# Side-chain replacements in a nanobody against an FMN-binding protein

A helical leucine marks this site on the FMN-binding protein of Brenneria rubrifaciens: all three binding loops (CDRs) of the starting nanobody touch it.

Target, possibly one domain of the protein: MKKLIPAMLTALTLSFSLSAHSSATAPYKDGTYTGKGQGKEGEIEVSVSIKDGQIVNAEVVKHEDTEALMMGVVDNVVPELIEKQDINDVDAVTGATMSSDGVINAIKQALEQAKN

Starting nanobody: QVQLQESGGGLVQAGGSLRLSCKASGITVDESNMTWYRQAPGKERELVALILFGKAPRTVDSVKGRFTISRDNVQNTVYLEMNNLKPEDTAVYYCNAQEFDGGPEYWGQGTQVTVSS

The predicted pose of the binder on its target:
């Protein structure tokens, strides 16, 4: 019971022309990418996950900064990144600027590797 | 000149509640990163709860739903409300303050919490 109709519906979807988000190419290749940035006390490493051309998660996988500051940074930076999909629109956490900058720069490095 | 004074610790039975206070002087709690840590005998000091400047309160997963951090800007005091206490919560609880990332951290002397079974 094959759905030959899905192929035709795909064509109709194209004629519907509501491939609204990326009319050409998604900005990122699917996968998991790591990036590094300089934190307050040492190097910060992050893992960024891309699915369906979208940033779906970022995690700090290694750091030597203050745990409390890093927790606060992740709690604010990652949701904002997922909402905005553009790391350049994400704000540093004021009370944790050095840790924020390290995380943000690590994410930038990961996203450079993910670019189409 | 910055001083943090913890109070409110003591002996409590499992399932009980305590409210810790951290009264600050020389520093303004609503303009600082405020954090609670604890250290059990033979263990490393561990994070419990935080309020970063301008951000919402947060607790670590091991005490989520049982502990709440808050502050009173008029009294210049930070609280740790601890409910449904367990023997593993037994520790010295420390208040920490930092006005900005990269600046000095200030510590209180700690208050003992002992939870008996």
């Amino acid at each position: 019971m094959k759905k030959l109709i899905p192929a035709m519906l795909t064509a109709l979807t194209l004629s519907f022309s509501l491939s609204a988000h990326s009319s050409a190419t998604a900005p990122y290749k699917d996968g998991t990418y790591t990036g590094k940035g300089q934190g307050k006390e040492g190097e910060i490493e992050v893992s960024v996950s891309i699915k369906d051309g979208q940033i779906v998660n970022a995690e700090v996988v290694k750091h030597e900064d203050t745990e409390a500051l890093m927790m606060g940074v992740v709690d604010n930076v990652v949701p904002e990144l997922i909402e905005k999909q553009d790391i350049n629109d994400v704000d540093a956490v004021t009370g944790a600027t050095m840790s924020s900058d390290g995380v943000i720069n690590a994410i930038k490095q990961a996203l450079e590797q993910a670019k189409n | 000149q910055v001083q943090l004074q913890e109070s409110g610790g003591g002996l409590v039975q499992a399932g009980g509640s305590l409210r810790l206070s951290c009264k600050a002087s020389g520093i303004t709690v609503d303009e600082s990163n405020m954090t609670w840590y604890r250290q059990a005998p033979g263990k490393e000091r561990e994070l419990v709860a935080l309020i970063l400047f301008g951000k919402a309160p947060r607790t670590v997963d091991s005490v989520k739903g049982r502990f709440t951090i808050s502050r009173d800007n008029v009294q210049n005091t930070v609280y740790l409300e601890m409910n449904n206490l367990k023997p593993e919560d037994t520790a010295v609880y420390y208040c920490n303050a930092q006005e900005f990332d990269g600046g000095p951290e200030y510590w209180g002397q700690g208050t003992q919490v002992t939870v008996s079974s």

All structures and outcomes here come from prediction rather than measurement, and real binding may differ. Numbering runs sequentially along each chain, without an antibody scheme.

The leucine is target L69, in a helical stretch from E67 to N76. The site also includes target K40 and the V93 to S99 segment, where a loop enters a helix. Every replacement is in the nanobody, and each mutant is compared with the working design, the best so far.

## 1. L52N and D101F

Q: What do L52N in CDR2 and D101F in CDR3 do together?

A: The mutant is expected to be a much weaker binder, with no reliable pose. L52 had packed against target L69 and G72, while D101 touched L69, A96 and M98 and hydrogen-bonded to the M98 and S99 backbone. Either replacement could be responsible.

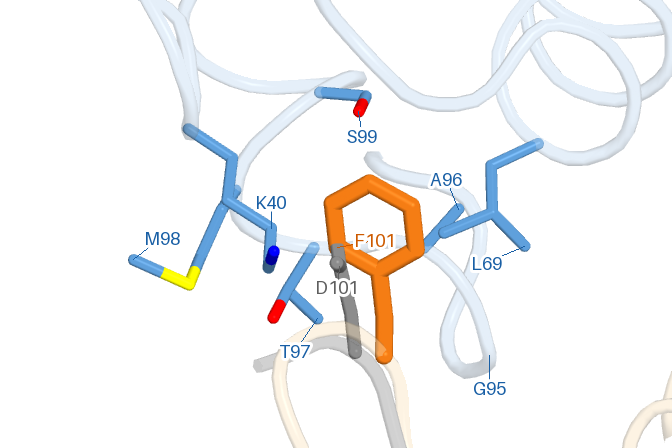
D101F laid onto the earlier pose near target G95 to S99, with the old side chain gray, the new one orange and target residues blue. Throughout, dashed lines are the polar contacts of just the one model drawn; the text follows the consensus of the predictions, so the two can differ.

## 2. L52I

Q: How does isoleucine compare with leucine at 52?

A: Predicted affinity is far lower, and the model cannot place the nanobody with confidence. Isoleucine is just as hydrophobic but branches nearer the backbone, so the fit against target L69 and G72 probably depends on shape.

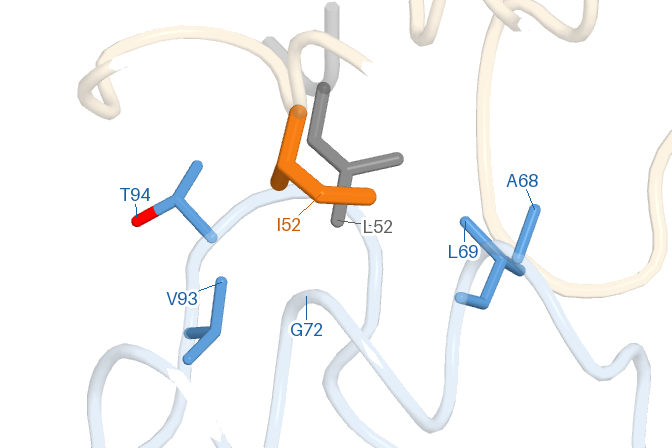
L52I near target L69 and G72.

## 3. Q98F and D101H

Q: What follows from Q98F and D101H, both in CDR3?

A: The predicted effect is strongly negative, leaving no dependable pose. Nanobody Q98 only grazed target L69, whereas D101 bonded to the target backbone. Losing that acid is a plausible cause, though the replacements are not separated.

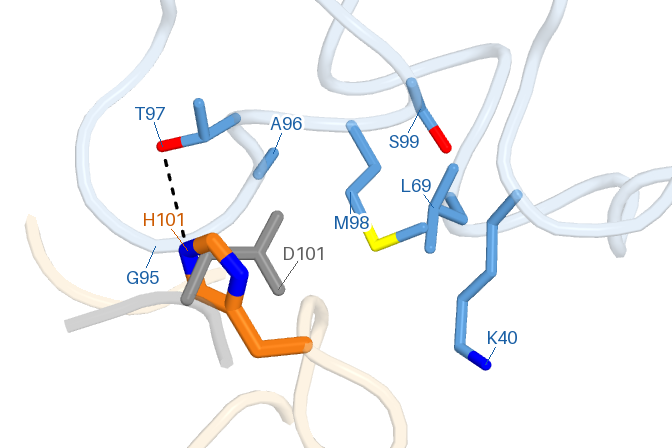
D101H near target K40 and G95 to S99.

## 4. N33F and G102D

Q: How does N33F in CDR1 fare alongside G102D in CDR3?

A: Predicted affinity is about the same. F33 keeps target L69 and adds A68, but gives up asparagine's hydrogen bond to the G95 backbone. D102 rests on target M98, and D101 gains bonds to K40 and S99, while L52 leaves L69 and K55 leaves V93. Gains and losses may cancel, and neither replacement is kept.

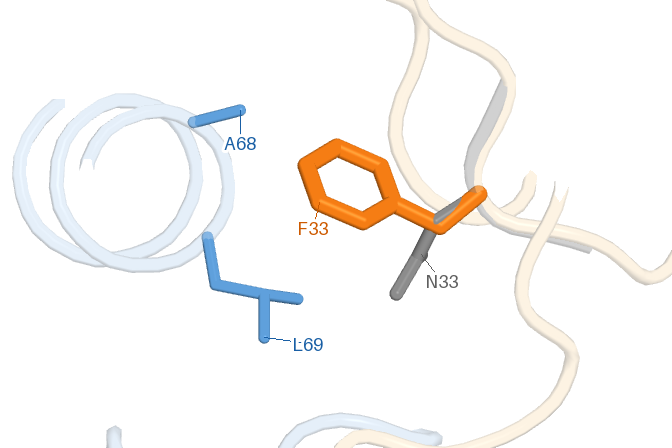
N33F beside target A68 and L69, with the old binder laid onto the new pose.

## 5. K55H

Q: What happens with K55H in CDR2?

A: The mutant underperforms in silico. H55 keeps lysine's packing on target N76 and V93 and adds hydrogen bonds to N76 and the T94 backbone, while N33 slips off L69. These contacts do not readily explain the decline; lysine's charge or flexibility may matter.

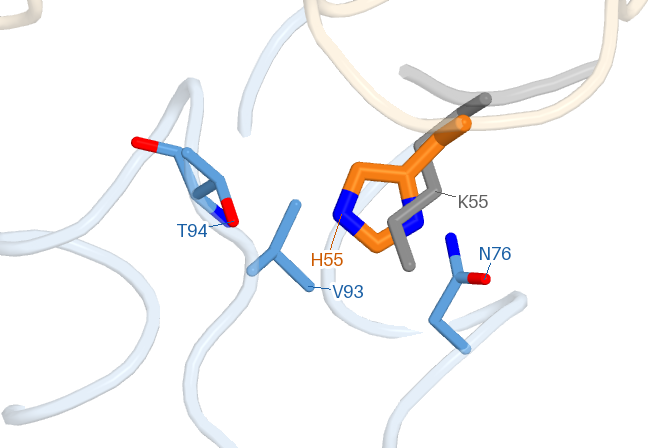
K55H with target N76, V93 and T94.

## 6. L52M

Q: What does methionine do at 52?

A: Predicted affinity drops sharply, and no trustworthy pose emerges. Methionine is hydrophobic but longer and unbranched, so it may not reproduce leucine's fit on target L69 and G72.

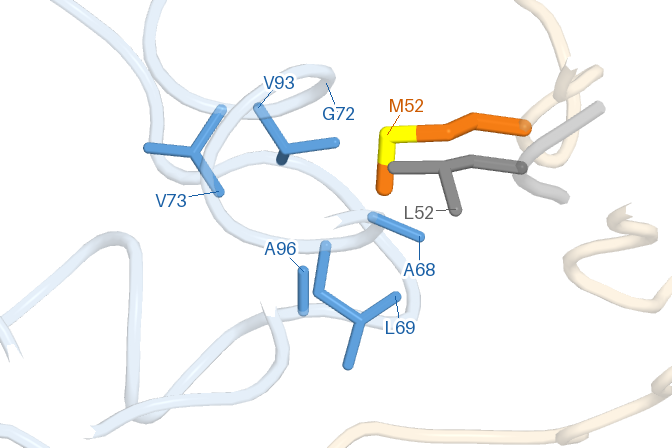
L52M near target L69, G72 and V73.

## 7. K55S and D101L

Q: What comes of pairing K55S with D101L?

A: A much weaker binder is expected, with its placement uncertain. Serine is probably too short for lysine's contacts with target N76 and V93, and leucine's side chain cannot hydrogen-bond to the M98 and S99 backbone. Their separate costs are unknown.

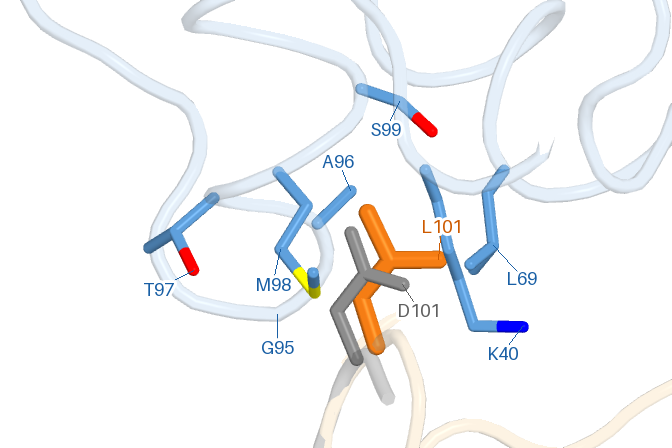
D101L laid onto the earlier pose near target G95 to S99.

## 8. D101Y

Q: What is the effect of D101Y alone?

A: The predicted effect is strongly negative, and the pose becomes unreliable. Target T97 to S99 begin a helix, where free backbone NH groups typically welcome a carboxylate. A bulky, neutral ring probably cannot fill that role.

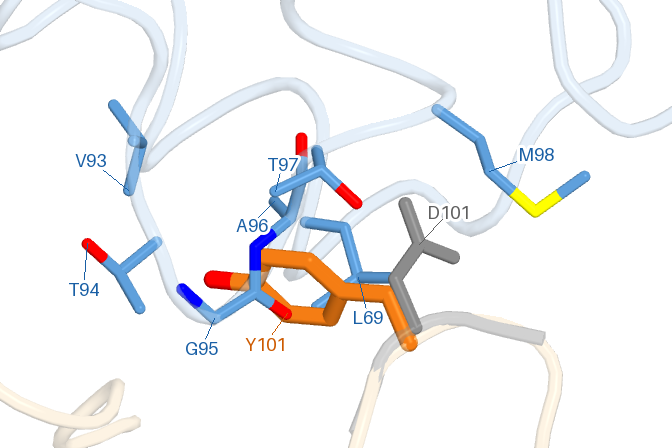
D101Y laid onto the earlier pose near target L69 and V93 to M98.

## 9. L50R

Q: How does L50R in CDR2 perform?

A: It underperforms heavily in silico, without a convincing pose. L50 only brushed target A68, M71 and G72, but that nonpolar surface may offer neither room nor a partner for a long, charged arginine.

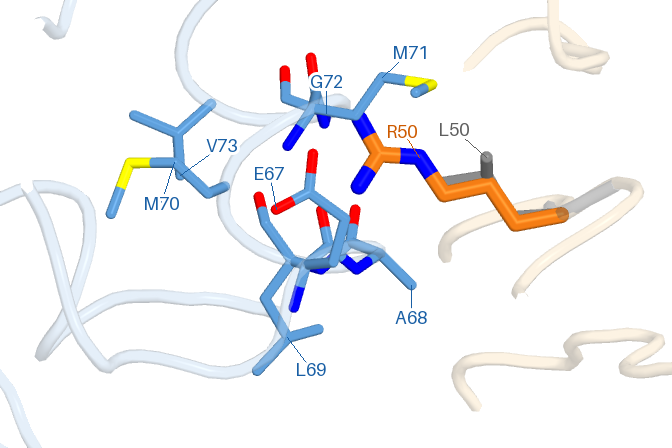
L50R laid onto the earlier pose along target E67 to V73.

## 10. G102L

Q: What changes with G102L?

A: Predicted affinity hardly moves. Glycine skimmed target K40 and M98, and leucine packs on M98. D101 gains a backbone hydrogen bond to K40 but loses its M98 packing and S99 backbone bond, and N33 leaves L69. The exchange appears even.

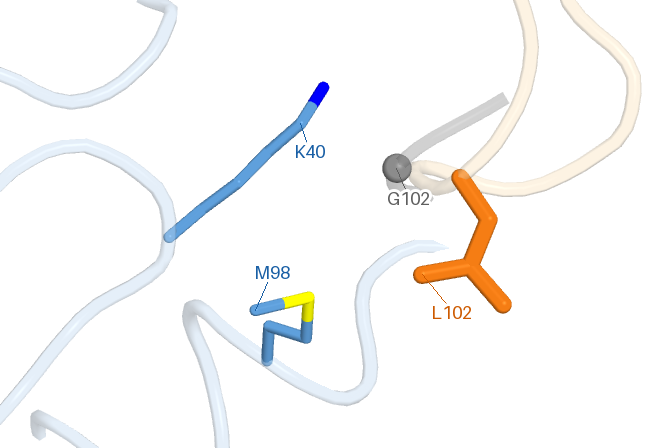
G102L with target K40 and M98.

## 11. R58H

Q: What results from R58H in CDR2?

A: The mutant is expected to bind far more weakly, and its pose is unresolved. R58 lay against target M71 and formed a salt bridge with D75. Histidine, shorter and mostly neutral, probably cannot maintain that bridge.

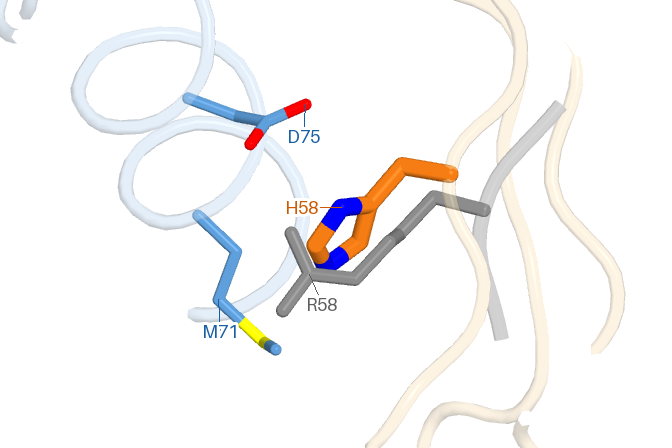
R58H near target M71 and D75.

## 12. G102P

Q: How does proline compare with glycine at 102?

A: The predicted effect is neutral. P102 packs on target M98, and D101 forms a salt bridge with K40 but loses its packing and backbone bond at M98. N33 also loses target L69. The stiffer loop seems merely to trade contacts.

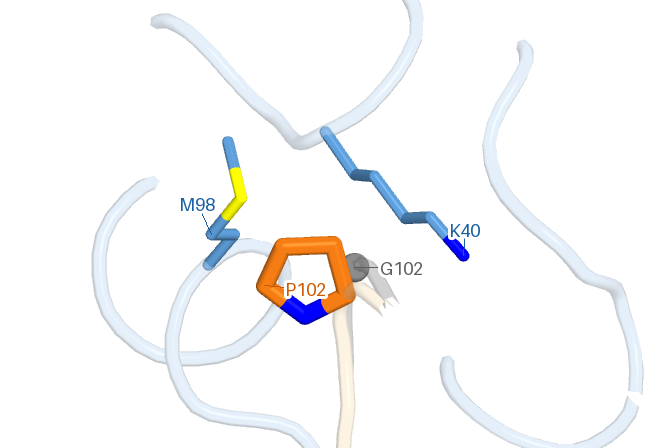
G102P with target K40 and M98.

## 13. N33W and F100D

Q: What do N33W in CDR1 and F100D in CDR3 do together?

A: The mutant outperforms in silico and becomes the working design. W33 spreads across target L69, G72, V93, G95 and A96, hydrogen-bonding to the backbone of T94 instead of G95. D100 packs on G95, which phenylalanine scarcely reached, and D101 gains bonds to K40 and S99. L52 loses target L69 and G72, and K55 loses V93. The broad ring may compensate, but neither replacement can be credited alone.

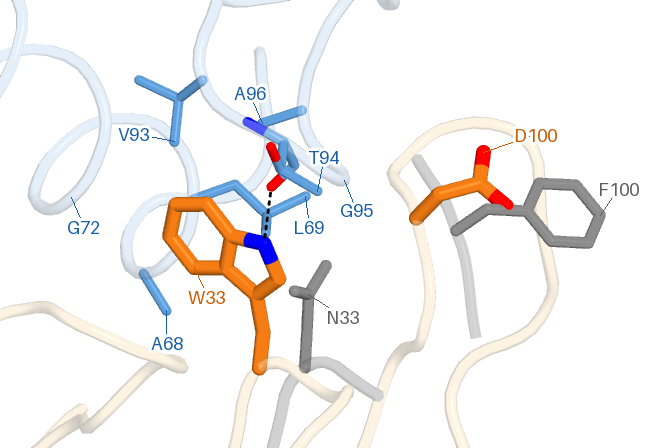
N33W and F100D, with target L69, G72 and V93 to A96.

## 14. D101E

Q: How does glutamate compare with aspartate at 101?

A: Predicted affinity is higher, and D101E is carried forward. E101 keeps the hydrogen bonds to the target G95 and T97 to S99 backbone and to the S99 side chain, and adds packing on K40, L69 and S99. Extra reach probably seats the acid better, despite the nearby like charge of target D65. A backbone bond to K40 disappears, as does D100's packing on G95.

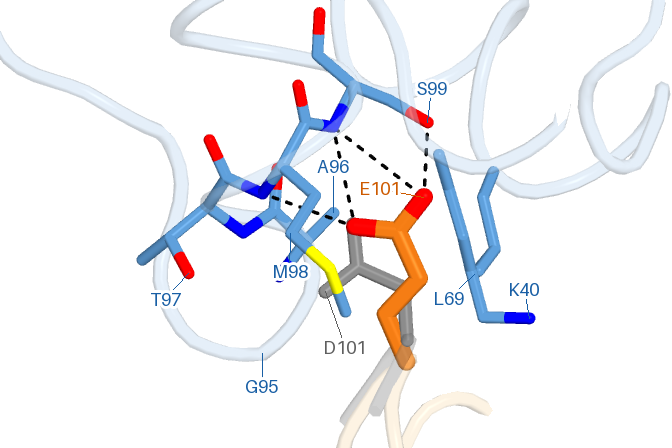
D101E with target K40, L69 and G95 to S99.

## 15. W33H

Q: What happens with W33H?

A: A stronger binder is expected, and this becomes the working design. H33 covers less, packing on target L69 and G95 and bonding to the G95 backbone as asparagine did. L52 regains target L69 and G72, and framework V60 reaches M71, though L50 loses A68. The smaller ring apparently leaves room for L52.

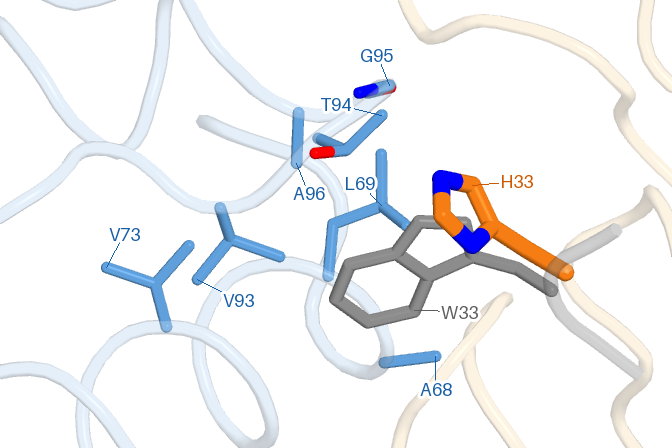
W33H near target L69 and V93 to A96.

## 16. L52A

Q: What is the effect of alanine at 52?

A: The predicted effect is strongly negative. A52 loses target L69 and only grazes G72. R58 adds packing on target D75, but this seems not to make up for the missing hydrophobic bulk.

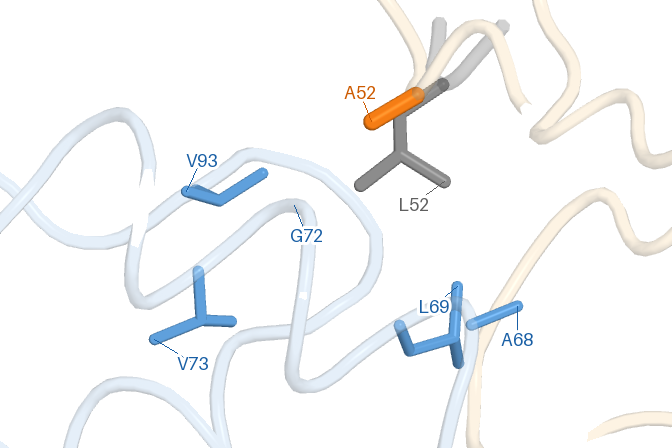
L52A near target L69 and G72.

## 17. L52A and F53I

Q: How does L52A fare together with F53I in CDR2?

A: Predicted affinity is lower than the working design's. A52 leaves target L69 and G72 and just brushes V93, while I53 packs on T94 as phenylalanine did. R58 gains packing on D75, and V60 loses M71. The decline is smaller than with L52A alone, so F53I may soften it, though the contacts do not show how.

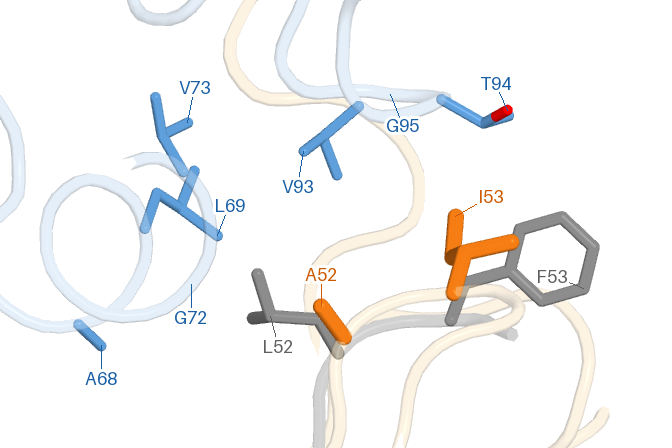
L52A and F53I near target L69, G72, V93 and T94.

## 18. G102Y

Q: What does tyrosine do at 102?

A: The mutant underperforms in silico. Y102 packs on target M98, as leucine and proline did without penalty in an earlier design. The contacts leave the decline unexplained, though the ring may be too bulky.

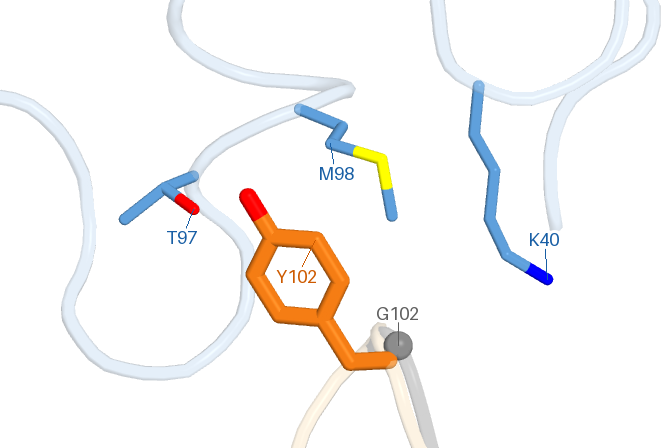
G102Y near target K40, T97 and M98.

## 19. L52S

Q: What follows from L52S?

A: It is expected to be a far weaker binder. Small, polar S52 makes no lasting contact with the target. R58 gains packing on D75, but framework L47 loses E67, V60 loses M71, and E101 loses its bond to the T97 backbone. Removing leucine seems to loosen the wider interface.

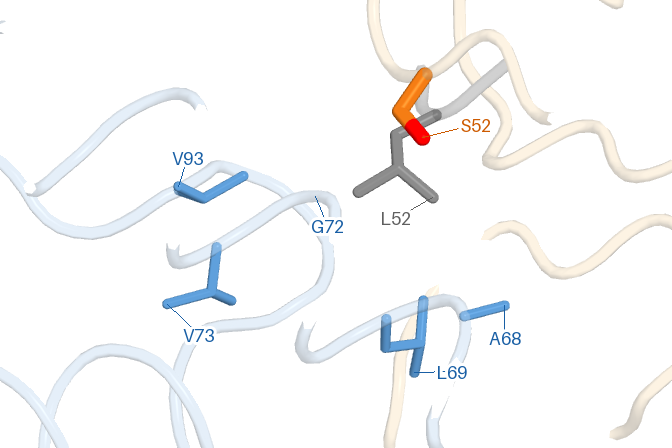
L52S near target L69 and G72.

## The resulting design

The best design is mutant 15, carrying N33H, F100D and D101E. Its predicted affinity is far higher than the starting nanobody's, and its interface is modelled with confidence.

Final nanobody: QVQLQESGGGLVQAGGSLRLSCKASGITVDESHMTWYRQAPGKERELVALILFGKAPRTVDSVKGRFTISRDNVQNTVYLEMNNLKPEDTAVYYCNAQEDEGGPEYWGQGTQVTVSS

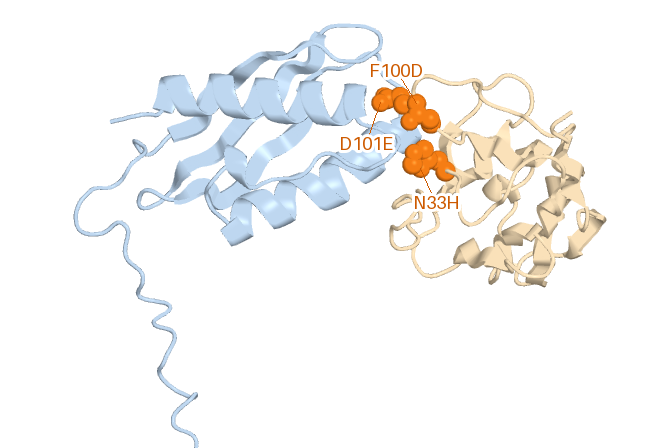
The final complex, with the target pale blue, the binder pale orange and side chains that differ from the start as orange spheres.

## What this target wants

The predictions favor an acid at nanobody position 101, preferably glutamate, bonded to the target's T97 to S99 backbone. They favor leucine at 52 against target L69 and G72, where even isoleucine and methionine fare poorly. At 33 they prefer histidine to tryptophan, probably because it bonds to target G95 without crowding L52.

Around these, they favor R58 paired with target D75, and lysine over histidine at 55 beside target N76. Nanobody L47, L50 and V60 provide nonpolar cover for target M71, and F53 rests on target T94. D100 is retained, but its own contribution is untested.

The predictions argue against nonacidic residues at 101, departures from leucine at 52, arginine at 50 and histidine at 58. Position 102 is more forgiving, but none of its replacements brings a predicted gain, and tyrosine there is best avoided.